Engineer: The target is a bacterial DUF4926 domain-containing protein.

Target sequence: MFALHQTVALTQDISEAGLQSGDLGAVVAIHDPETYEVEFVAASGRMQSLLTLSSASLRAIGDQDLIAVRSLAAYVESPPRG

Starting minibinder: SEAAFEEYKREMLEIKNEFLELRREYGGEAVMAEFVKKVAKRRDEFKAATGDPDLKRRARDFAQEVYEAYREAIQ

Here is the predicted structure of the unmutated complex.
């Protein structure tokens, strides 16, 4: 069970949001003991994603974890035709 | 549909304005968490109601904008 404002890490990729296992987020709401709203923010402070995630997709950061930095790939948003 | 998306955006802005008023009355931390829950709930209801992947993406993006606007307004 995670707390409000707790830092958590993804345990799996979320390709549609451009996120990968190990990416860090902060809990910003608790929907129920197994479901959380998590914000992912780039180092610039820019919002990357705000997602509802199951606790199965998240883990707490422990004393034996090393924190790594992952850079986002640069890309240009192009709307699909139609 | 685009009409449904315009209604969704209007509803999300109403949620933001409602919770800005509640924050003035009740203070910040508990109101913030309830705001986020309500935004997430409405976003996910809209996404479930549409089969259009562009609308799903736009709904997620707009919810992020609404959340950011709320955070900025309460600083």
């Amino acid at each position: 069970m995670f707390a409000l404002h707790q830092t958590v890490a993804l345990t799996q990729d979320i390709s549609e949001a451009g996120l990968q296992s190990g990416d860090l987020g902060a809990v910003v709401a608790i929907h129920d003991p197994e479901t959380y709203e998590v914000e992912f923010v780039a180092a610039s402070g820019r919002m990357q994603s705000l997602l509802t995630l199951s606790s199965a997709s998240l883990r707490a950061i422990g004393d034996q974890d090393l924190i790594a930095v992952r850079s986002l790939a640069a890309y240009v948003e192009s709307p699909p035709r139609g | 549909s685009e009409a449904a998306f315009e209604e969704y955006k209007r509803e999300m802005l109403e949620i933001k304005n409602e919770f800005l008023e509640l924050r003035r009355e009740y203070g910040g931390e508990a109101v913030m968490a309830e705001f986020v829950k309500k935004v997430a709930k409405r976003r996910d209801e809209f996404k479930a109601a549409t089969g259009d992947p562009d609308l799903k993406r736009r709904a997620r993006d707009f919810a992020q904008e609404v959340y950011e606007a709320y955070r900025e307004a309460i600083q």

Analyst: The structures and binding effects discussed here are all predictions, not experimental findings.

Engineer: Does R43→D give the binder better affinity than the starting design has?

Analyst: No, poorer predicted affinity. R43, on binder helix 2, forms a salt bridge with target E37 and hydrogen bonds to target T52 and the L50 backbone. The variant cannot be placed reliably, but aspartate probably falls short of these partners and repels E37. The start remains the incumbent.

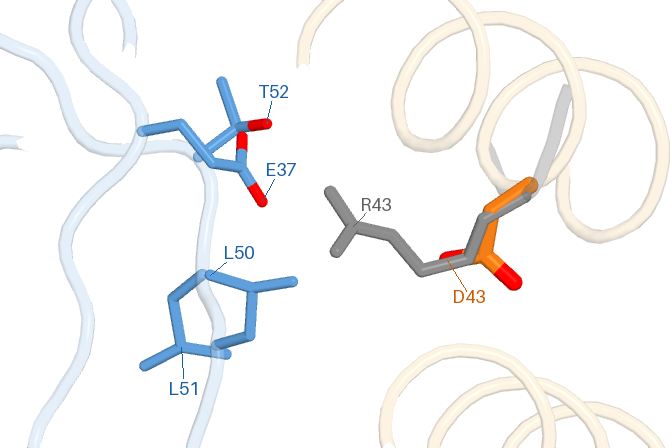
R43→D overlaid on the starting pose, with the old side chain gray, the new one orange, and target E37, L50 and T52 blue. In every panel, a dashed line is a polar contact in that particular model; the discussion ignores those that don't recur across predictions.

Engineer: Assess whether R71→E is likely to gain or lose affinity.

Analyst: It is expected to lose affinity. R71, on binder helix 3, makes a salt bridge with target E39. The new binding geometry is uncertain, though putting one acid opposite another plausibly turns attraction into repulsion.

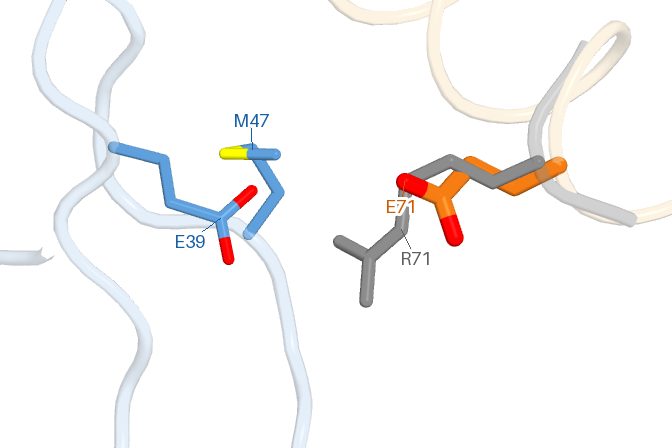
R71→E overlaid on the starting pose, beside target E39 and M47.

Engineer: Tell me whether R43→I gains or loses affinity.

Analyst: It loses predicted affinity, and no dependable pose emerges. Isoleucine brings no negative charge, yet it cannot supply arginine's salt bridge or hydrogen bonds, which suggests that losing them is costly in itself.

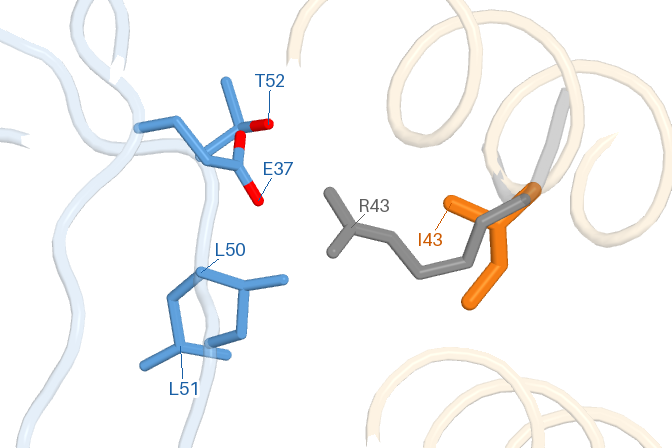
R43→I overlaid on the starting pose, near target E37, L50 and T52.

Engineer: Does R60→Q improve on the incumbent's affinity?

Analyst: Yes, predicted affinity is far better. On binder helix 3, R60 hydrogen bonds to the backbone of target E16, whereas Q60 bonds to the backbone of target L50. The shorter, neutral amide may fit better against this strand, which binder R43 already holds. This variant becomes the incumbent.

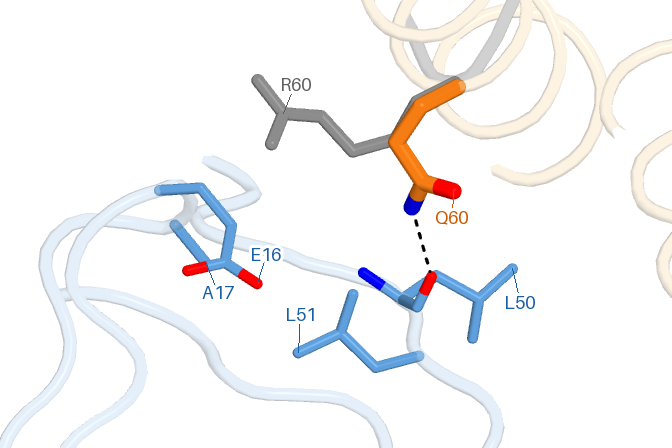
R60→Q with target E16, A17, L50 and L51.

Engineer: Is A33→Y/A40→Y/R43→S/Q60→R likely to gain or lose affinity?

Analyst: A large loss is predicted. In the incumbent, A33 rests against target L4, and A40 lies at the fringe of target H31, E37 and T52. The variant puts bulky rings at both positions while removing R43 and Q60. Its placement is unresolved, and no single mutation can take the blame.

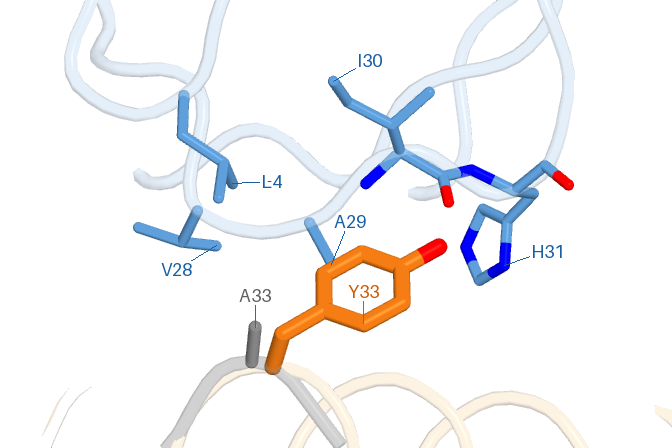
A33→Y overlaid on the earlier pose, near target L4, V28, A29, I30 and H31.

Engineer: Tell me whether A33→I alone gains or loses affinity.

Analyst: It loses a great deal of computed affinity. A larger hydrophobic group might seem a natural partner for target L4, but isoleucine branches close to the backbone and may fit poorly where alanine sat. Without a trustworthy pose, that remains a guess.

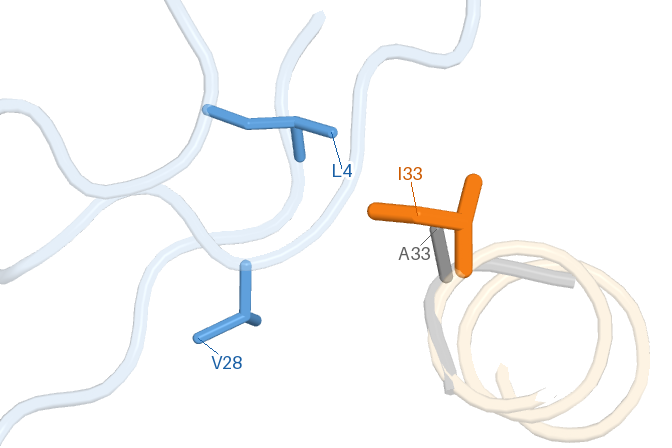
A33→I overlaid on the earlier pose, beside target L4 and V28.

Engineer: Does A33→E give better affinity than the incumbent has?

Analyst: Yes, far better in the prediction. E33 keeps alanine's contact with target L4, extends to target A29 and hydrogen bonds to the target's I30 backbone. Binder K37 also gains a bond to that backbone, giving up its contact with A29. Glutamate seems to combine a slender stem for packing with a polar tip that reaches the strand. E33 is carried forward alongside Q60.

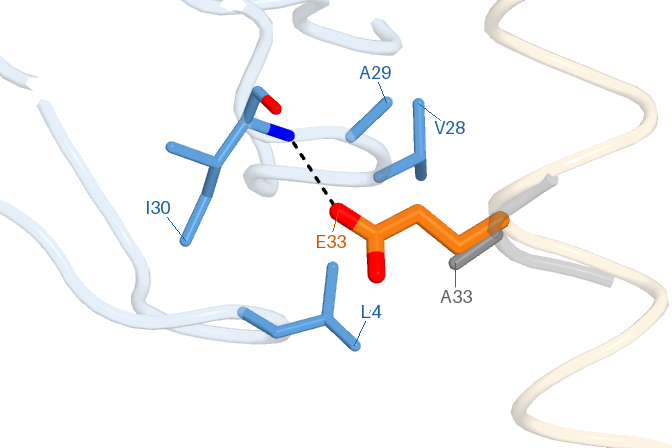
A33→E with target L4, V28, A29 and I30.

Engineer: Assess whether V39→L is likely to gain or lose affinity.

Analyst: Likely neither; modelled affinity holds. Although position 39 is on binder helix 2, neither valine nor leucine there engages the target consistently. The incumbent keeps V39.

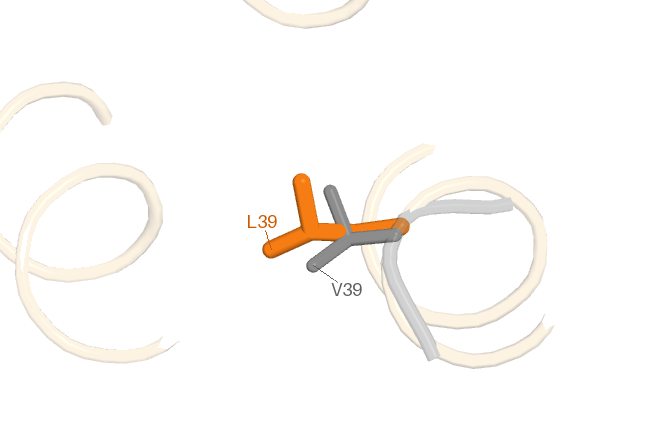
V39→L, with no target residue near enough to draw.

Engineer: Tell me whether K37→F gains or loses affinity.

Analyst: It loses heavily in predicted affinity. Like lysine, phenylalanine lies against target H31, but it cannot hydrogen bond to the target's I30 backbone. Binder E29 also loses its hydrogen bond and packing with target H5. The ring apparently cannot make up for those losses.

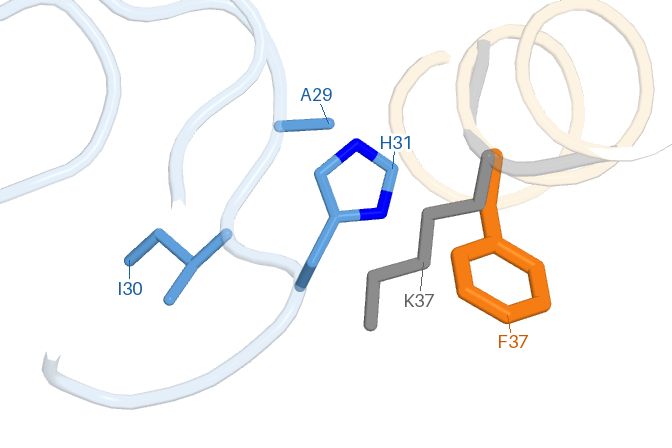
K37→F with target A29, I30 and H31.

Engineer: Does E33→D give better affinity than the incumbent has?

Analyst: No, much poorer predicted affinity. Aspartate only grazes target L4, V28, A29 and I30, lacking glutamate's close packing and backbone hydrogen bond. The charge is the same and the chain is one carbon shorter, so reach appears to matter here.

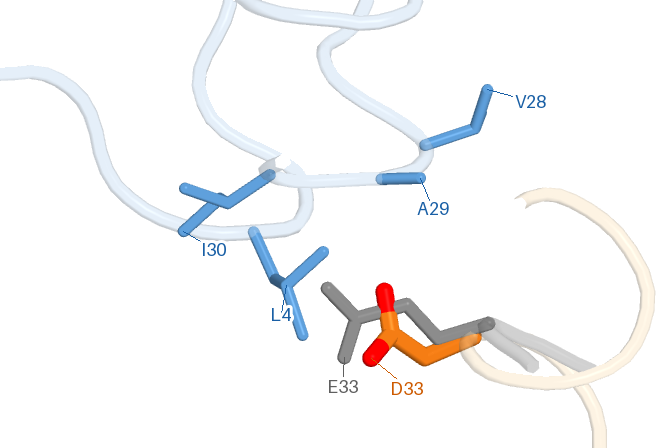
E33→D with target L4, V28, A29 and I30.

Engineer: Assess which way K37→Y/A40→T/Q64→H/Y67→W is likely to move affinity.

Analyst: It is expected to fall sharply. On binder helix 3, Q64 lies against target M47 and S49 and bonds to the L50 backbone, while Y67 hydrogen bonds to target E39 and nestles among E39, M47 and L50. Replacing both, along with K37 and A40, may disturb both contacting helices. The variant has no reliable pose, and the individual effects cannot be separated.

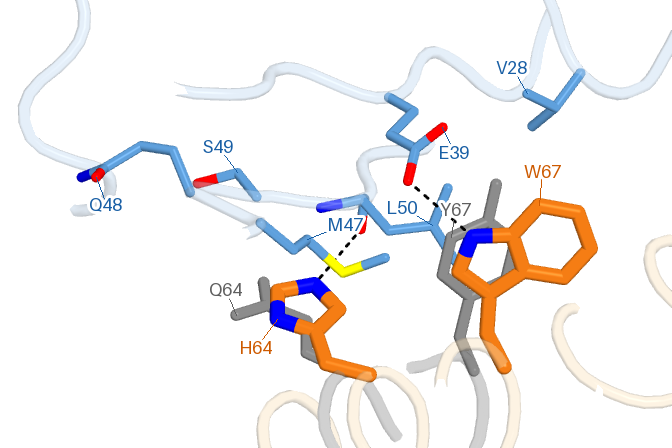
Y67→W and Q64→H with target V28, E39, M47, Q48, S49 and L50.

Engineer: Tell me whether A40→L gains or loses affinity.

Analyst: It loses predicted affinity by a wide margin. Binder A40 only brushes target H31, E37 and T52, which could look like room to fill. Leucine's placement is uncertain, but the gap may simply be too tight for it.

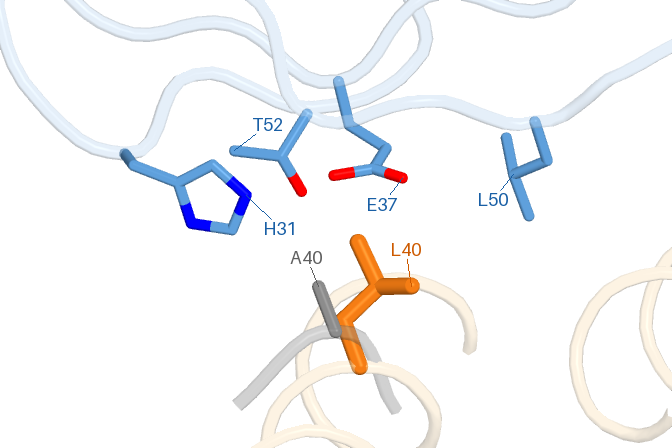
A40→L with target H31, E37, L50 and T52.

Engineer: Does R43→K improve on the incumbent's affinity?

Analyst: No, computed affinity is poorer. Lysine keeps the charge but merely skims target E37, L50 and T52. Binder E29 also loses its packing against target H5, and binder E68 its bond to the target's M47 backbone. Arginine's broad guanidinium group probably bridges partners that a single amine cannot.

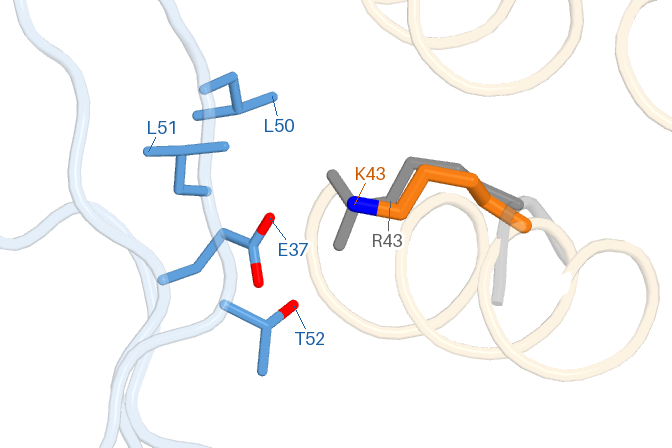
R43→K with target E37, L50, L51 and T52.

Engineer: Is K38→R likely to gain or lose affinity?

Analyst: Likely neither; predicted affinity is about equal. Neither side chain at this helix 2 position makes lasting contact with the target, so the swap has little to act on. K38 stays.

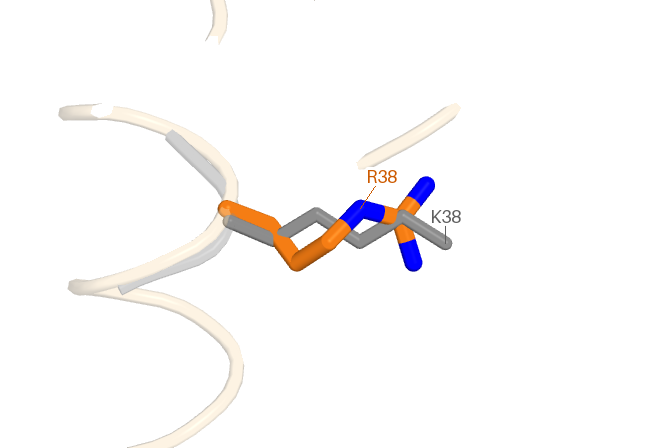
K38→R, with no target residue within drawing range.

Engineer: Tell me whether F19→G/R23→Y/D44→N/Q64→L gains or loses affinity.

Analyst: It gains predicted affinity. L64 gives up glutamine's backbone hydrogen bond but lies along target M47, Q48, S49 and L50. N44 hydrogen bonds to target T52, which the incumbent's D44 hardly reaches. Binder A40 now rests on target E37 and binder R71 on target M47, while binder E68 loses its bond to the M47 backbone.

Positions 19 and 23, on binder helix 1, have no persistent target contact before or after. That makes L64 and N44 the likelier contributors, although no variant isolates either. All four mutations pass into the new incumbent.

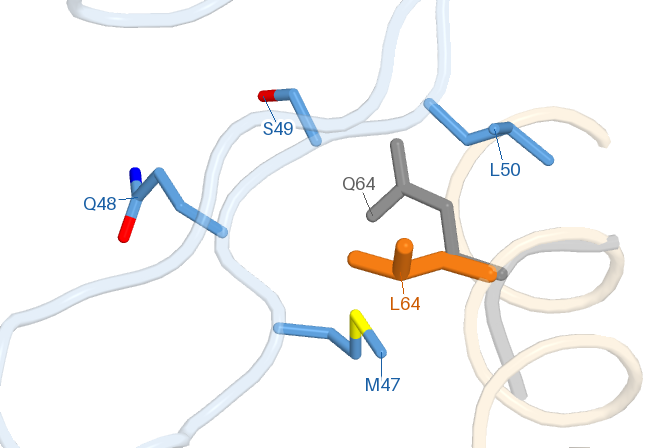
Q64→L with target M47, Q48, S49 and L50.

Engineer: Does R43→M give better affinity than this incumbent has?

Analyst: No, far poorer modelled affinity. Methionine is long and flexible, but it keeps no stable contact where arginine bonded to target E37, L50 and T52. Binder K37 picks up contact with target H31, while binder R71 loses it with target M47. Length without the charged, hydrogen-bonding tip seems insufficient.

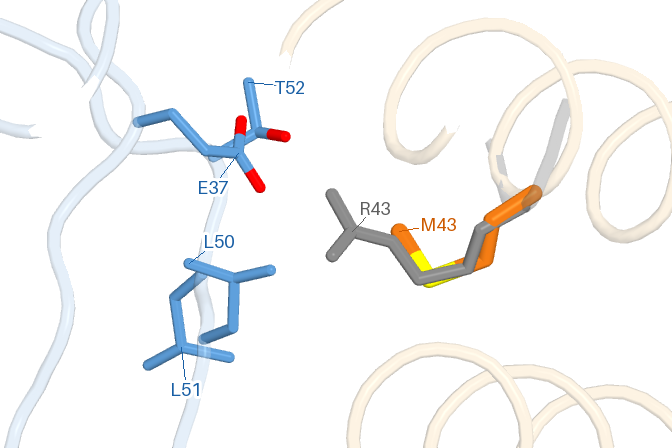
R43→M with target E37, L50, L51 and T52.

Engineer: Assess whether V36→M/R43→N/L64→T/E68→P is likely to gain or lose affinity.

Analyst: A steep loss is predicted, with no clear binding arrangement. In the incumbent, V36 fits against target V28, A29 and E37, and both L64 and E68 touch target M47. Methionine could crowd the first patch, threonine offers less nonpolar surface, and proline may distort helix 3. R43 is gone too, so any of these could contribute.

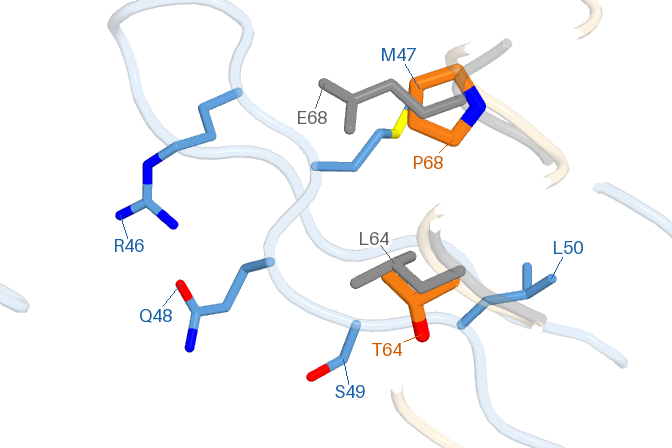
L64→T and E68→P overlaid on the earlier pose, beside target R46 through L50.

Engineer: Tell me whether E29→Q/E33→T/K37→D/R43→L gains or loses affinity.

Analyst: It loses a great deal of predicted affinity. The mutations replace a row of polar contacts along binder helix 2: E29 to target H5, E33 and K37 to the target's I30 backbone, and R43 to target E37, L50 and T52. The new contacts cannot be established, but the loss agrees with the single mutations away from E33, K37 and R43.

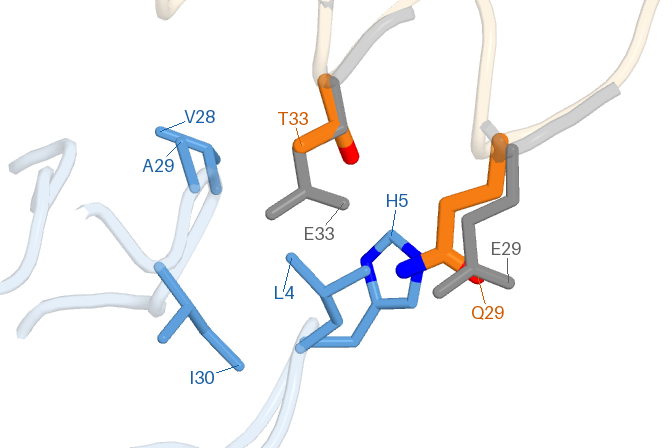
E33→T and E29→Q overlaid on the earlier pose, near target L4, H5, V28, A29 and I30.

Engineer: Which design ranks best overall?

Analyst: The one carrying F19→G/R23→Y/A33→E/D44→N/R60→Q/Q64→L. Its predicted affinity is far better than the start's, and its interface is modelled with confidence.

Final sequence: SEAAFEEYKREMLEIKNEGLELYREYGGEAVMEEFVKKVAKRRNEFKAATGDPDLKRRAQDFALEVYEAYREAIQ

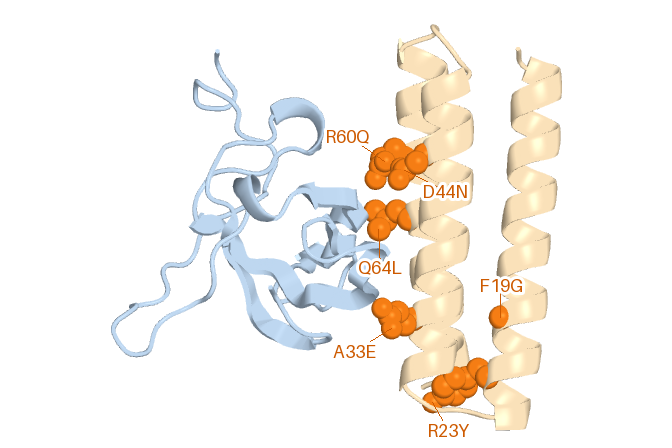
The whole final complex, with the target pale blue, the binder pale orange, and side chains that differ from the start as orange spheres.

Engineer: What does this target want from a binder?

Analyst: The predictions favor two helices that hydrogen bond to the backbone of the target's strands and meet its acids with arginines. On binder helix 2, they favor R43 for target E37, L50 and T52, and long polar side chains, E33 and K37, for the target's I30 backbone. Compact V36 and small A40 sit against target E37, with binder E29 bonding to target H5 and binder N44 to target T52.

On binder helix 3, they favor Q60 for the target's L50 backbone and R71 for target E39, with L64 and Y67 covering target M47 and L50. Support for binder E29, V36, N44, L64 and Y67 is less direct, since none is varied alone.

The predictions argue against replacing binder R43, even with lysine, and against aspartate or isoleucine at 33, phenylalanine at 37, bulk at 40 and a reversed charge at 71. Conservative swaps at 38 and 39 make little computed difference. At the interface, matching charge appears insufficient unless the side chain also has the reach and shape to make its hydrogen bonds.